Redesigning a nanobody against a Chryseobacterium peptidase domain

A tyrosine near the end of the target's chain offers a broad aromatic face, in a site that also includes an acidic helix and several polar loops. The target is a peptidase C39 domain-containing protein from Chryseobacterium.

Target sequence: MTFLYKLRNNFMSVSFMLMIFFVSSCNVKEEQNFPFYQQTNENNCGPACLKMIFEYYGKIYSEKYLGEMTHVNSNGTTMLELSDASESLGFKPIGLKVDFLNLSKNVNLPCIAYWKSKHFVVVYRIENSKVYVADPGDTLKVYDKDEFCNLWEDPQYIGEKTGYILEINK

Starting nanobody: QVQLVESGGGLVQAGGSLRLSCAASRSDQRFSAFGWYRQAPGKQRELVADILDRGIIDYADSVKGRFTIARDNAKNTAYLQMNSLKPEDTAVYYCNALYFSSRGENLWGQGTQVTVSS

The predicted pose of the binder on its target:
Amino acid sequence: MTFLYKLRNNFMSVSFMLMIFFVSSCNVKEEQNFPFYQQTNENNCGPACLKMIFEYYGKIYSEKYLGEMTHVNSNGTTMLELSDASESLGFKPIGLKVDFLNLSKNVNLPCIAYWKSKHFVVVYRIENSKVYVADPGDTLKVYDKDEFCNLWEDPQYIGEKTGYILEINK
Amino acid sequence: QVQLVESGGGLVQAGGSLRLSCAASRSDQRFSAFGWYRQAPGKQRELVADILDRGIIDYADSVKGRFTIARDNAKNTAYLQMNSLKPEDTAVYYCNALYFSSRGENLWGQGTQVTVSS
Repeated sequence: MTFLYKLRNNFMSVSFMLMIFFVSSCNVKEEQNFPFYQQTNENNCGPACLKMIFEYYGKIYSEKYLGEMTHVNSNGTTMLELSDASESLGFKPIGLKVDFLNLSKNVNLPCIAYWKSKHFVVVYRIENSKVYVADPGDTLKVYDKDEFCNLWEDPQYIGEKTGYILEINK
Repeated sequence: QVQLVESGGGLVQAGGSLRLSCAASRSDQRFSAFGWYRQAPGKQRELVADILDRGIIDYADSVKGRFTIARDNAKNTAYLQMNSLKPEDTAVYYCNALYFSSRGENLWGQGTQVTVSS
């Protein structure tokens, strides 16, 4: 009786730990498994975002090569140059002006978001009013909706607030 | 320095047409988006049309079906074809061009007057 009870308790403890590990591993692995890449200089946030998204799709390119493809210079890159480079490499880019609701529901992720500080970041997940960002100038970060929208939304509009993204489909 | 040069404005009778052009002074870096805005006397500047990468186009409801925006990426130029013009379309029209770059500026043209006589 005591041996079987002890074995049953140990099995329940192992099963509970396995459940916790599965849930934690799934969430953590998804967030940690996004292929983060830190830009090598201040002009390269665009190419670095492309590198992360292309690696997510199973294609590996160097930042240097993507810098050449996007014609990076002292002014960085433009969204059009990121789009043209993506298309030339066999992807399907589309530039969009969307509000947050449409970003969260209708945009295919990962995508590139253009922040009002003139900085490109990757949005790779939106869940429970949290925005999961790979910032090539910093690190992987999770923002509340309001924090992200304050960085992303174009300040010139009154009423419906929109921002710019580049959606990149395989 | 890159500058936007607008052209094609003028006086036209109601029902007429105009074509606005907006050209960048340099072609070594192309804009990711172009927009046309207008401002009538005593009103706020409003979006008329914009065009993003791959020709995604948005129009103000007041101009849908009458105005057409286009871009020529090789010439770094945007166009606004304005048909079936109404007196309510009278305004100064501004071109806006956006780099969406880490260091570049978004640019505004000087504006071109469009006057539609009744």

Residues are numbered sequentially along each chain, without an antibody numbering scheme. All structures and effects here are computed, and none has been confirmed by experiment. Each candidate is made from, and compared with, the best design so far, called the parent.

Consider arginine in place of Ser102, in the binder's CDR3 loop. Relative to the parent, predicted affinity rises sharply. Serine only grazes the target's loops. Arginine packs against the target's Glu42 and hydrogen-bonds to its backbone, while the main chain bonds with that of the target's Asn75. A long, positive side chain plausibly suits this acidic spot. The edit is kept.

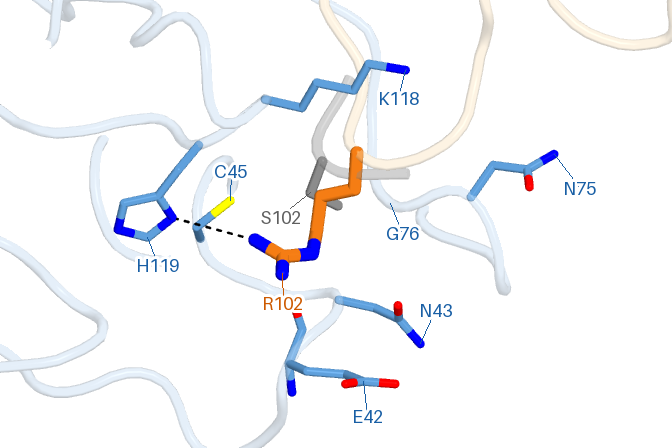
Arginine in place of Ser102 near the target's Glu42, Asn43 and Asn75, with the old side chain gray, the new one orange and target residues blue. The close-ups each come from a single predicted structure, whose polar contacts are dashed; the description keeps to bonds found in a majority of the models.

Should threonine in place of Ile57 be adopted, the target is expected to be held about equally tightly. Neither side chain makes steady contact from this CDR2 position, which probably explains the indifference. The parent stays.

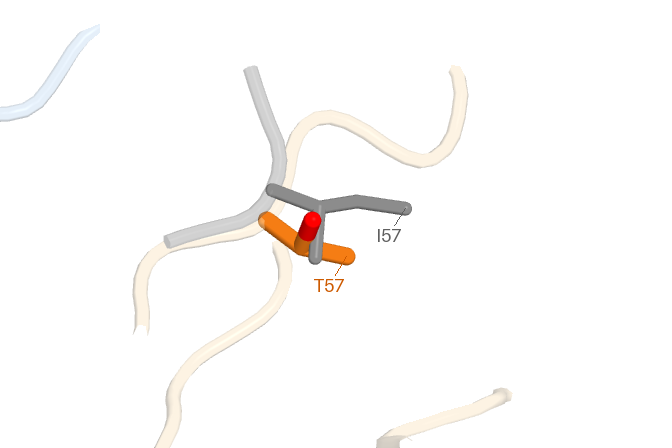
Threonine in place of Ile57, with no target residue close enough to draw.

Substituting tyrosine in place of Ser32, in CDR1, greatly reduces predicted affinity. Serine hydrogen-bonds to the backbone of the target's Met79 and Leu80, whereas the tyrosine candidate has no reliable pose. A ring probably cannot fit so near the target's main chain. The edit is dropped.

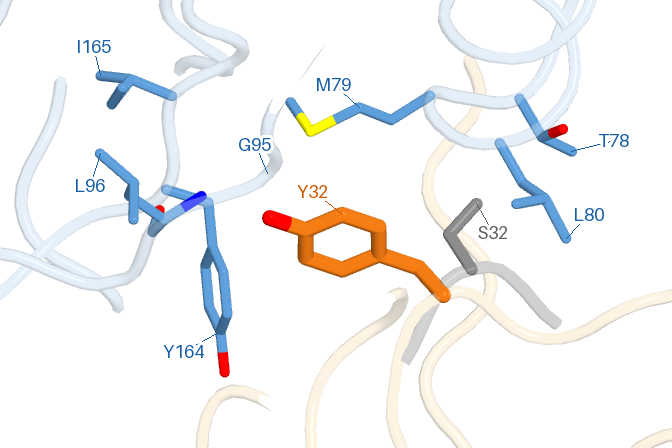
Tyrosine in place of Ser32, near the target's Met79, Leu80 and Tyr164.

What glycine in place of Arg54 does, basically, is cut predicted binding severely. From CDR2, arginine hydrogen-bonds to Ser83 and forms salt bridges with Asp84 and Glu87 on the target's helix. Glycine has no side chain to meet these acids, likely the reason no convincing complex emerges. Arginine stays.

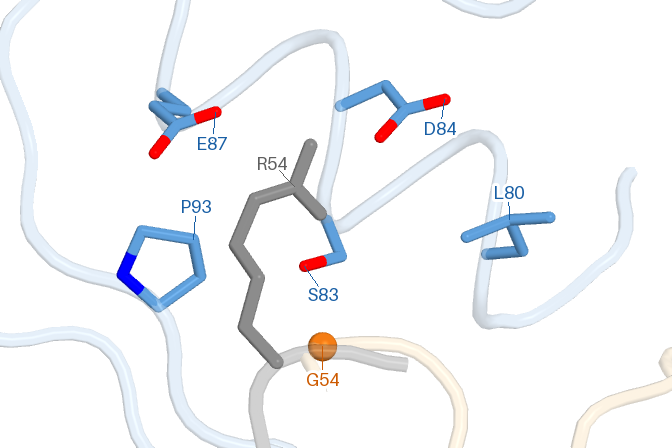
Glycine in place of Arg54, overlaid on the parent's pose beside the target's Ser83, Asp84 and Glu87.

Histidine in place of the binder's Asp53, compared with the parent, produces much looser predicted binding. Aspartate packs against the target's Leu80 and hydrogen-bonds to its Ser83. With histidine the binder cannot be placed with confidence, perhaps because the ring crowds the helix. Aspartate is retained.

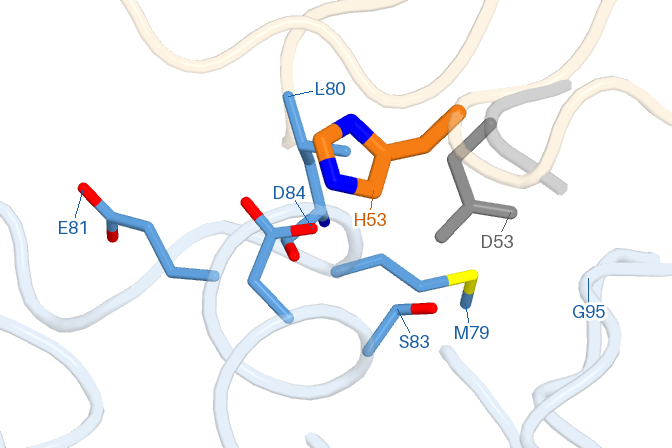
Histidine in place of Asp53, overlaid on the parent's pose beside the target's Leu80, Ser83 and Asp84.

According to the structural model, phenylalanine in place of Leu52 increases binding. Leucine, in CDR2, rests on the target's Gly95, Leu96 and Tyr164. Phenylalanine keeps these partners and also reaches the target's Lys97, suggesting that a flat ring covers the strand surface well. This candidate becomes the parent.

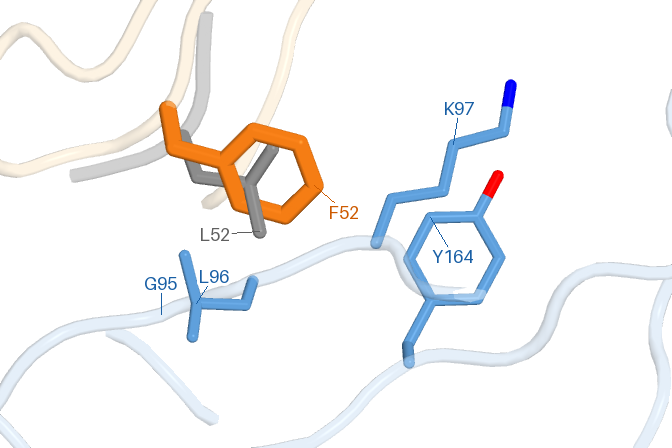
Phenylalanine in place of Leu52, with the target's Gly95, Leu96, Lys97 and Tyr164.

Consider leucine in place of Ala33 together with arginine in place of Leu98. Predicted affinity is raised. Alanine has no steady contact, but Leu33 packs from CDR1 against the target's Tyr164, which Leu98 touches in the parent. Arg98, in CDR3, instead forms a salt bridge with the target's Asp154. The pair seems to keep the ring covered while adding a charge match, though neither edit can be credited alone. Both are carried forward.

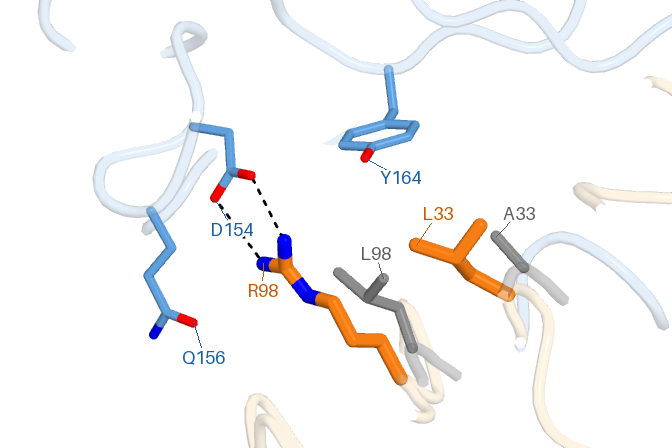
Leucine in place of Ala33 and arginine in place of Leu98, with the target's Asp154, Gln156 and Tyr164.

Should tyrosine in place of Phe100 be adopted, the target is predicted to be held far more weakly. This CDR3 phenylalanine nestles among the target's Met79, Tyr114 and Tyr164, and bonds backbone to backbone with Met79. Tyrosine yields no dependable pose, suggesting that this hydrophobic pocket lacks room or a partner for a hydroxyl. Phenylalanine stays.

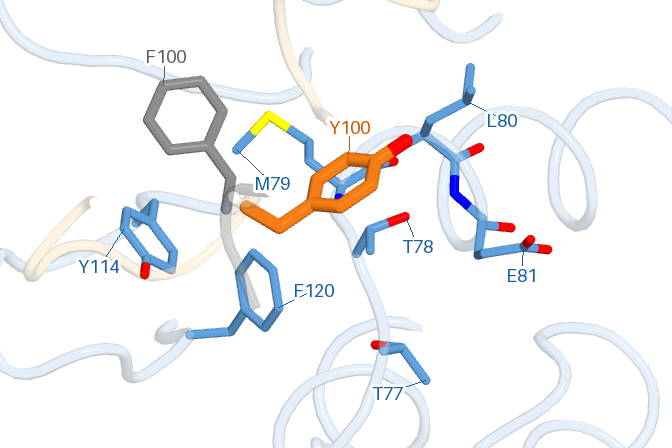
Tyrosine in place of Phe100, overlaid on the parent's pose near the target's Met79, Tyr114 and Phe120.

The double substitution of tyrosine in place of Asp53 and serine in place of Arg98 greatly reduces predicted affinity. The binder shifts position. Aspartate just brushes the target's Leu80 here, and tyrosine finds no steady partner. Serine gives up the salt bridge to the target's Asp154 and only skims its Lys97. Either edit could be responsible, and both are dropped.

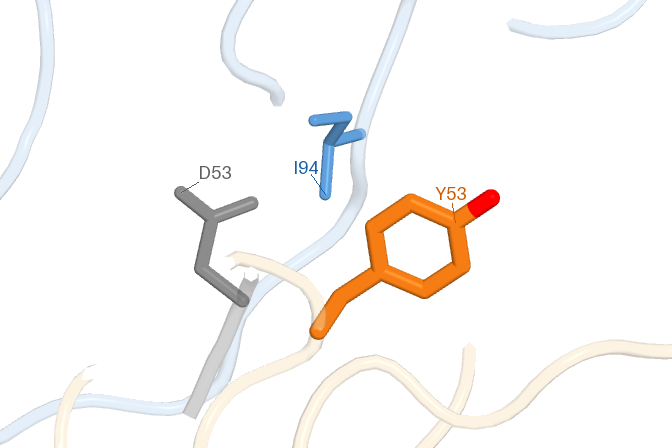
Tyrosine in place of Asp53 near the target's Ile94, with the parent laid onto the new pose.

What leucine in place of Ser101 does is weaken predicted binding substantially. Like serine, it packs on the target's Thr78 and bonds through its backbone to the target's Tyr114. It also reaches the target's Asn75 and Thr77, while the binder's Arg102 loses contacts with Asn43, Asn75 and Gly76. A branched, greasy side chain may suit this polar loop poorly. Serine is retained.

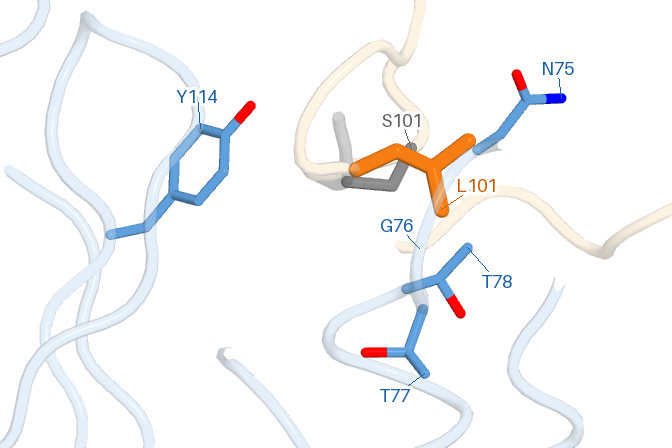
Leucine in place of Ser101, with the target's Asn75, Thr77, Thr78 and Tyr114.

Tyrosine in place of Ser101 with tryptophan in place of Arg102 produces far looser modelled binding than the parent. No trustworthy pose remains. The pair puts bulky rings against polar loops and removes the arginine that, in this parent, forms a salt bridge with the target's Glu42. Their separate effects are unknown, and neither is kept.

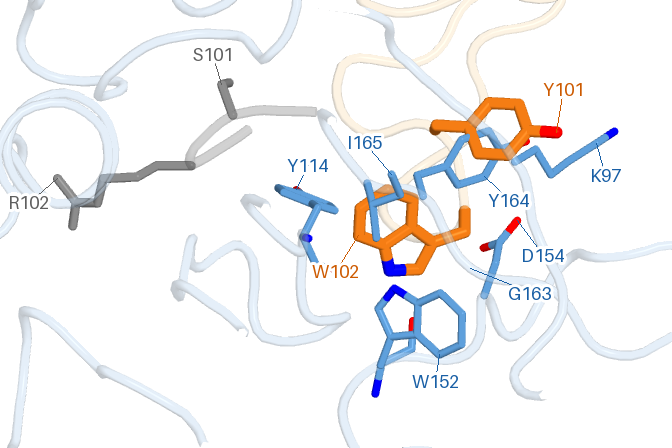
Tyrosine in place of Ser101 and tryptophan in place of Arg102, overlaid on the parent's pose, with the target's Tyr114, Trp152 and Tyr164.

According to the model, arginine in place of Leu33 strongly decreases binding. Leucine lies against the target's Tyr164, while arginine leaves the complex unresolved. A long, charged side chain may be hard to bury here, especially near the target's Lys97. Leucine stays.

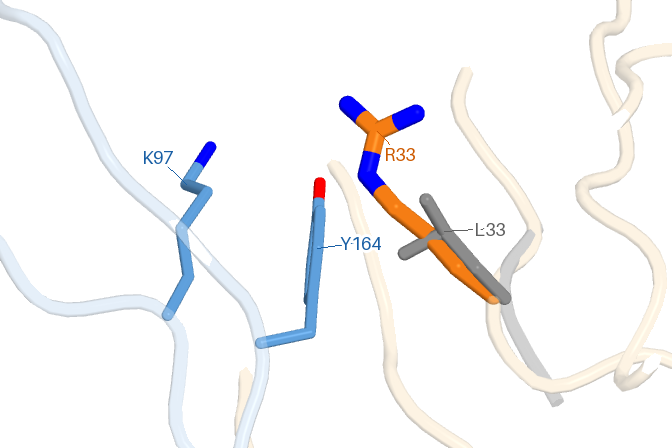
Arginine in place of Leu33, overlaid on the parent's pose beside the target's Lys97 and Tyr164.

Consider leucine in place of Phe52 along with aspartate in place of Asn106. Predicted affinity is essentially unchanged. Leucine keeps the packing on the target's Gly95, Leu96 and Tyr164 but loses Met79, and aspartate gives up asparagine's hydrogen bond to the target's Gln156. The binder's Tyr37 gains a bond to Gln156, possibly compensating. The ring at position 52 thus appears dispensable in this combination, but the parent stands.

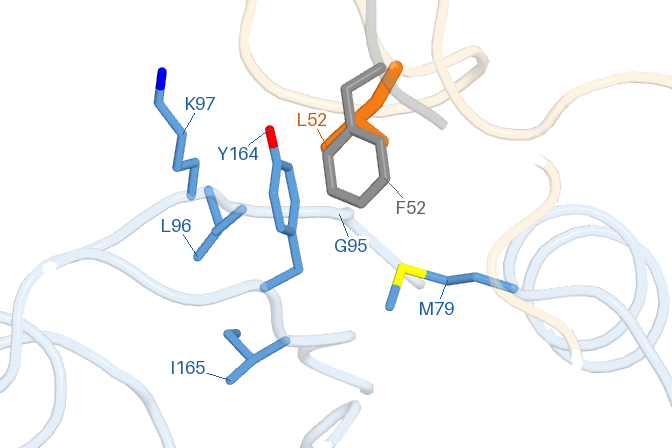
Leucine in place of Phe52, with the target's Met79, Gly95, Leu96 and Tyr164.

Should glutamine in place of Ser101 be adopted, the predicted hold on the target stays about the same. Glutamine preserves serine's contacts with the target's Thr78 and Tyr114. The binder's Arg102 loses packing on the target's Asn75 and Gly76, as it does with leucine at 101, so that loss alone cannot explain leucine's result. Polarity may matter more than length here. The parent is unchanged.

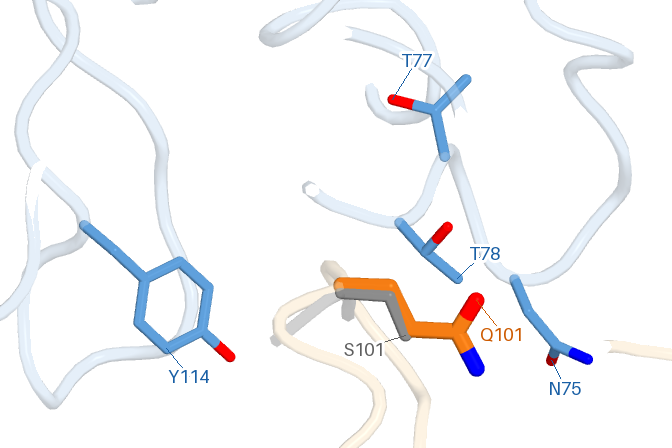
Glutamine in place of Ser101, with the target's Asn75, Thr78 and Tyr114.

Substituting methionine in place of Phe34, in CDR1, enhances predicted affinity. Neither residue steadily touches the target, so direct contacts offer no explanation. Elsewhere, the binder's Arg54 and Tyr99 gain backbone hydrogen bonds with the target's Gly95 and Met79, respectively, perhaps because altered internal packing reseats the loops. The edit is kept.

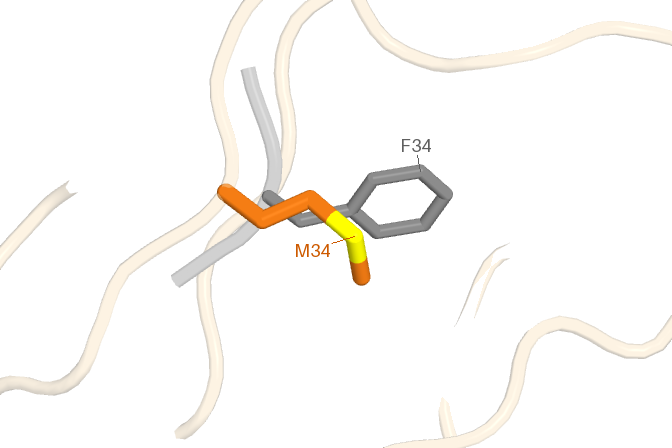
Methionine in place of Phe34, with no target residue within drawing range.

What arginine in place of Phe52 does, basically, is reduce predicted binding drastically. Phenylalanine lies on the target's Gly95 and Leu96, whereas arginine gives no credible pose. With both leucine and phenylalanine accommodated, this patch appears to need a hydrophobic partner. The edit is dropped.

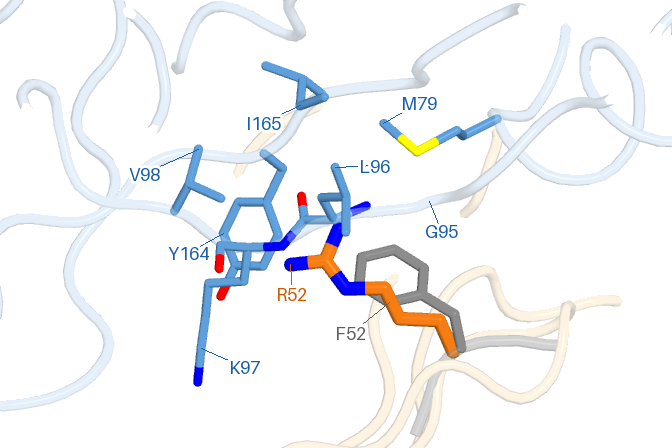
Arginine in place of Phe52, overlaid on the parent's pose near the target's Gly95, Leu96 and Lys97.

The best design overall carries Leu33, Met34, Phe52, Arg98 and Arg102. Its interface is confidently modelled, and its predicted binding is far stronger than that of the starting nanobody.

Final sequence: QVQLVESGGGLVQAGGSLRLSCAASRSDQRFSLMGWYRQAPGKQRELVADIFDRGIIDYADSVKGRFTIARDNAKNTAYLQMNSLKPEDTAVYYCNARYFSRRGENLWGQGTQVTVSS

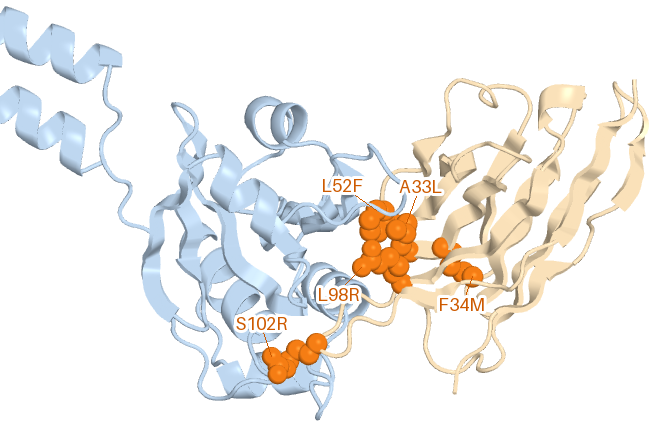
The final complex, with the target pale blue, the binder pale orange and the side chains that differ from the start as orange spheres.

The predictions favor a hydrophobic center bordered by matched charges. In the center, the binder's Phe100 sits among the target's Met79, Tyr114 and Tyr164, Leu33 covers Tyr164, and phenylalanine or leucine at 52 lies on Gly95 and Leu96. Around it, they favor arginine at binder position 54 for the target's Asp84 and Glu87, at 102 for Glu42 and, on evidence from paired edits only, at 98 for Asp154.

They also favor a small serine at binder position 32, aspartate at 53, a polar residue at 101 and methionine behind the interface at 34. They disfavor arginine at 33 or 52, a hydroxyl on the ring at 100, rings at 32 or 53, leucine at 101 and removal of the side chain at 54.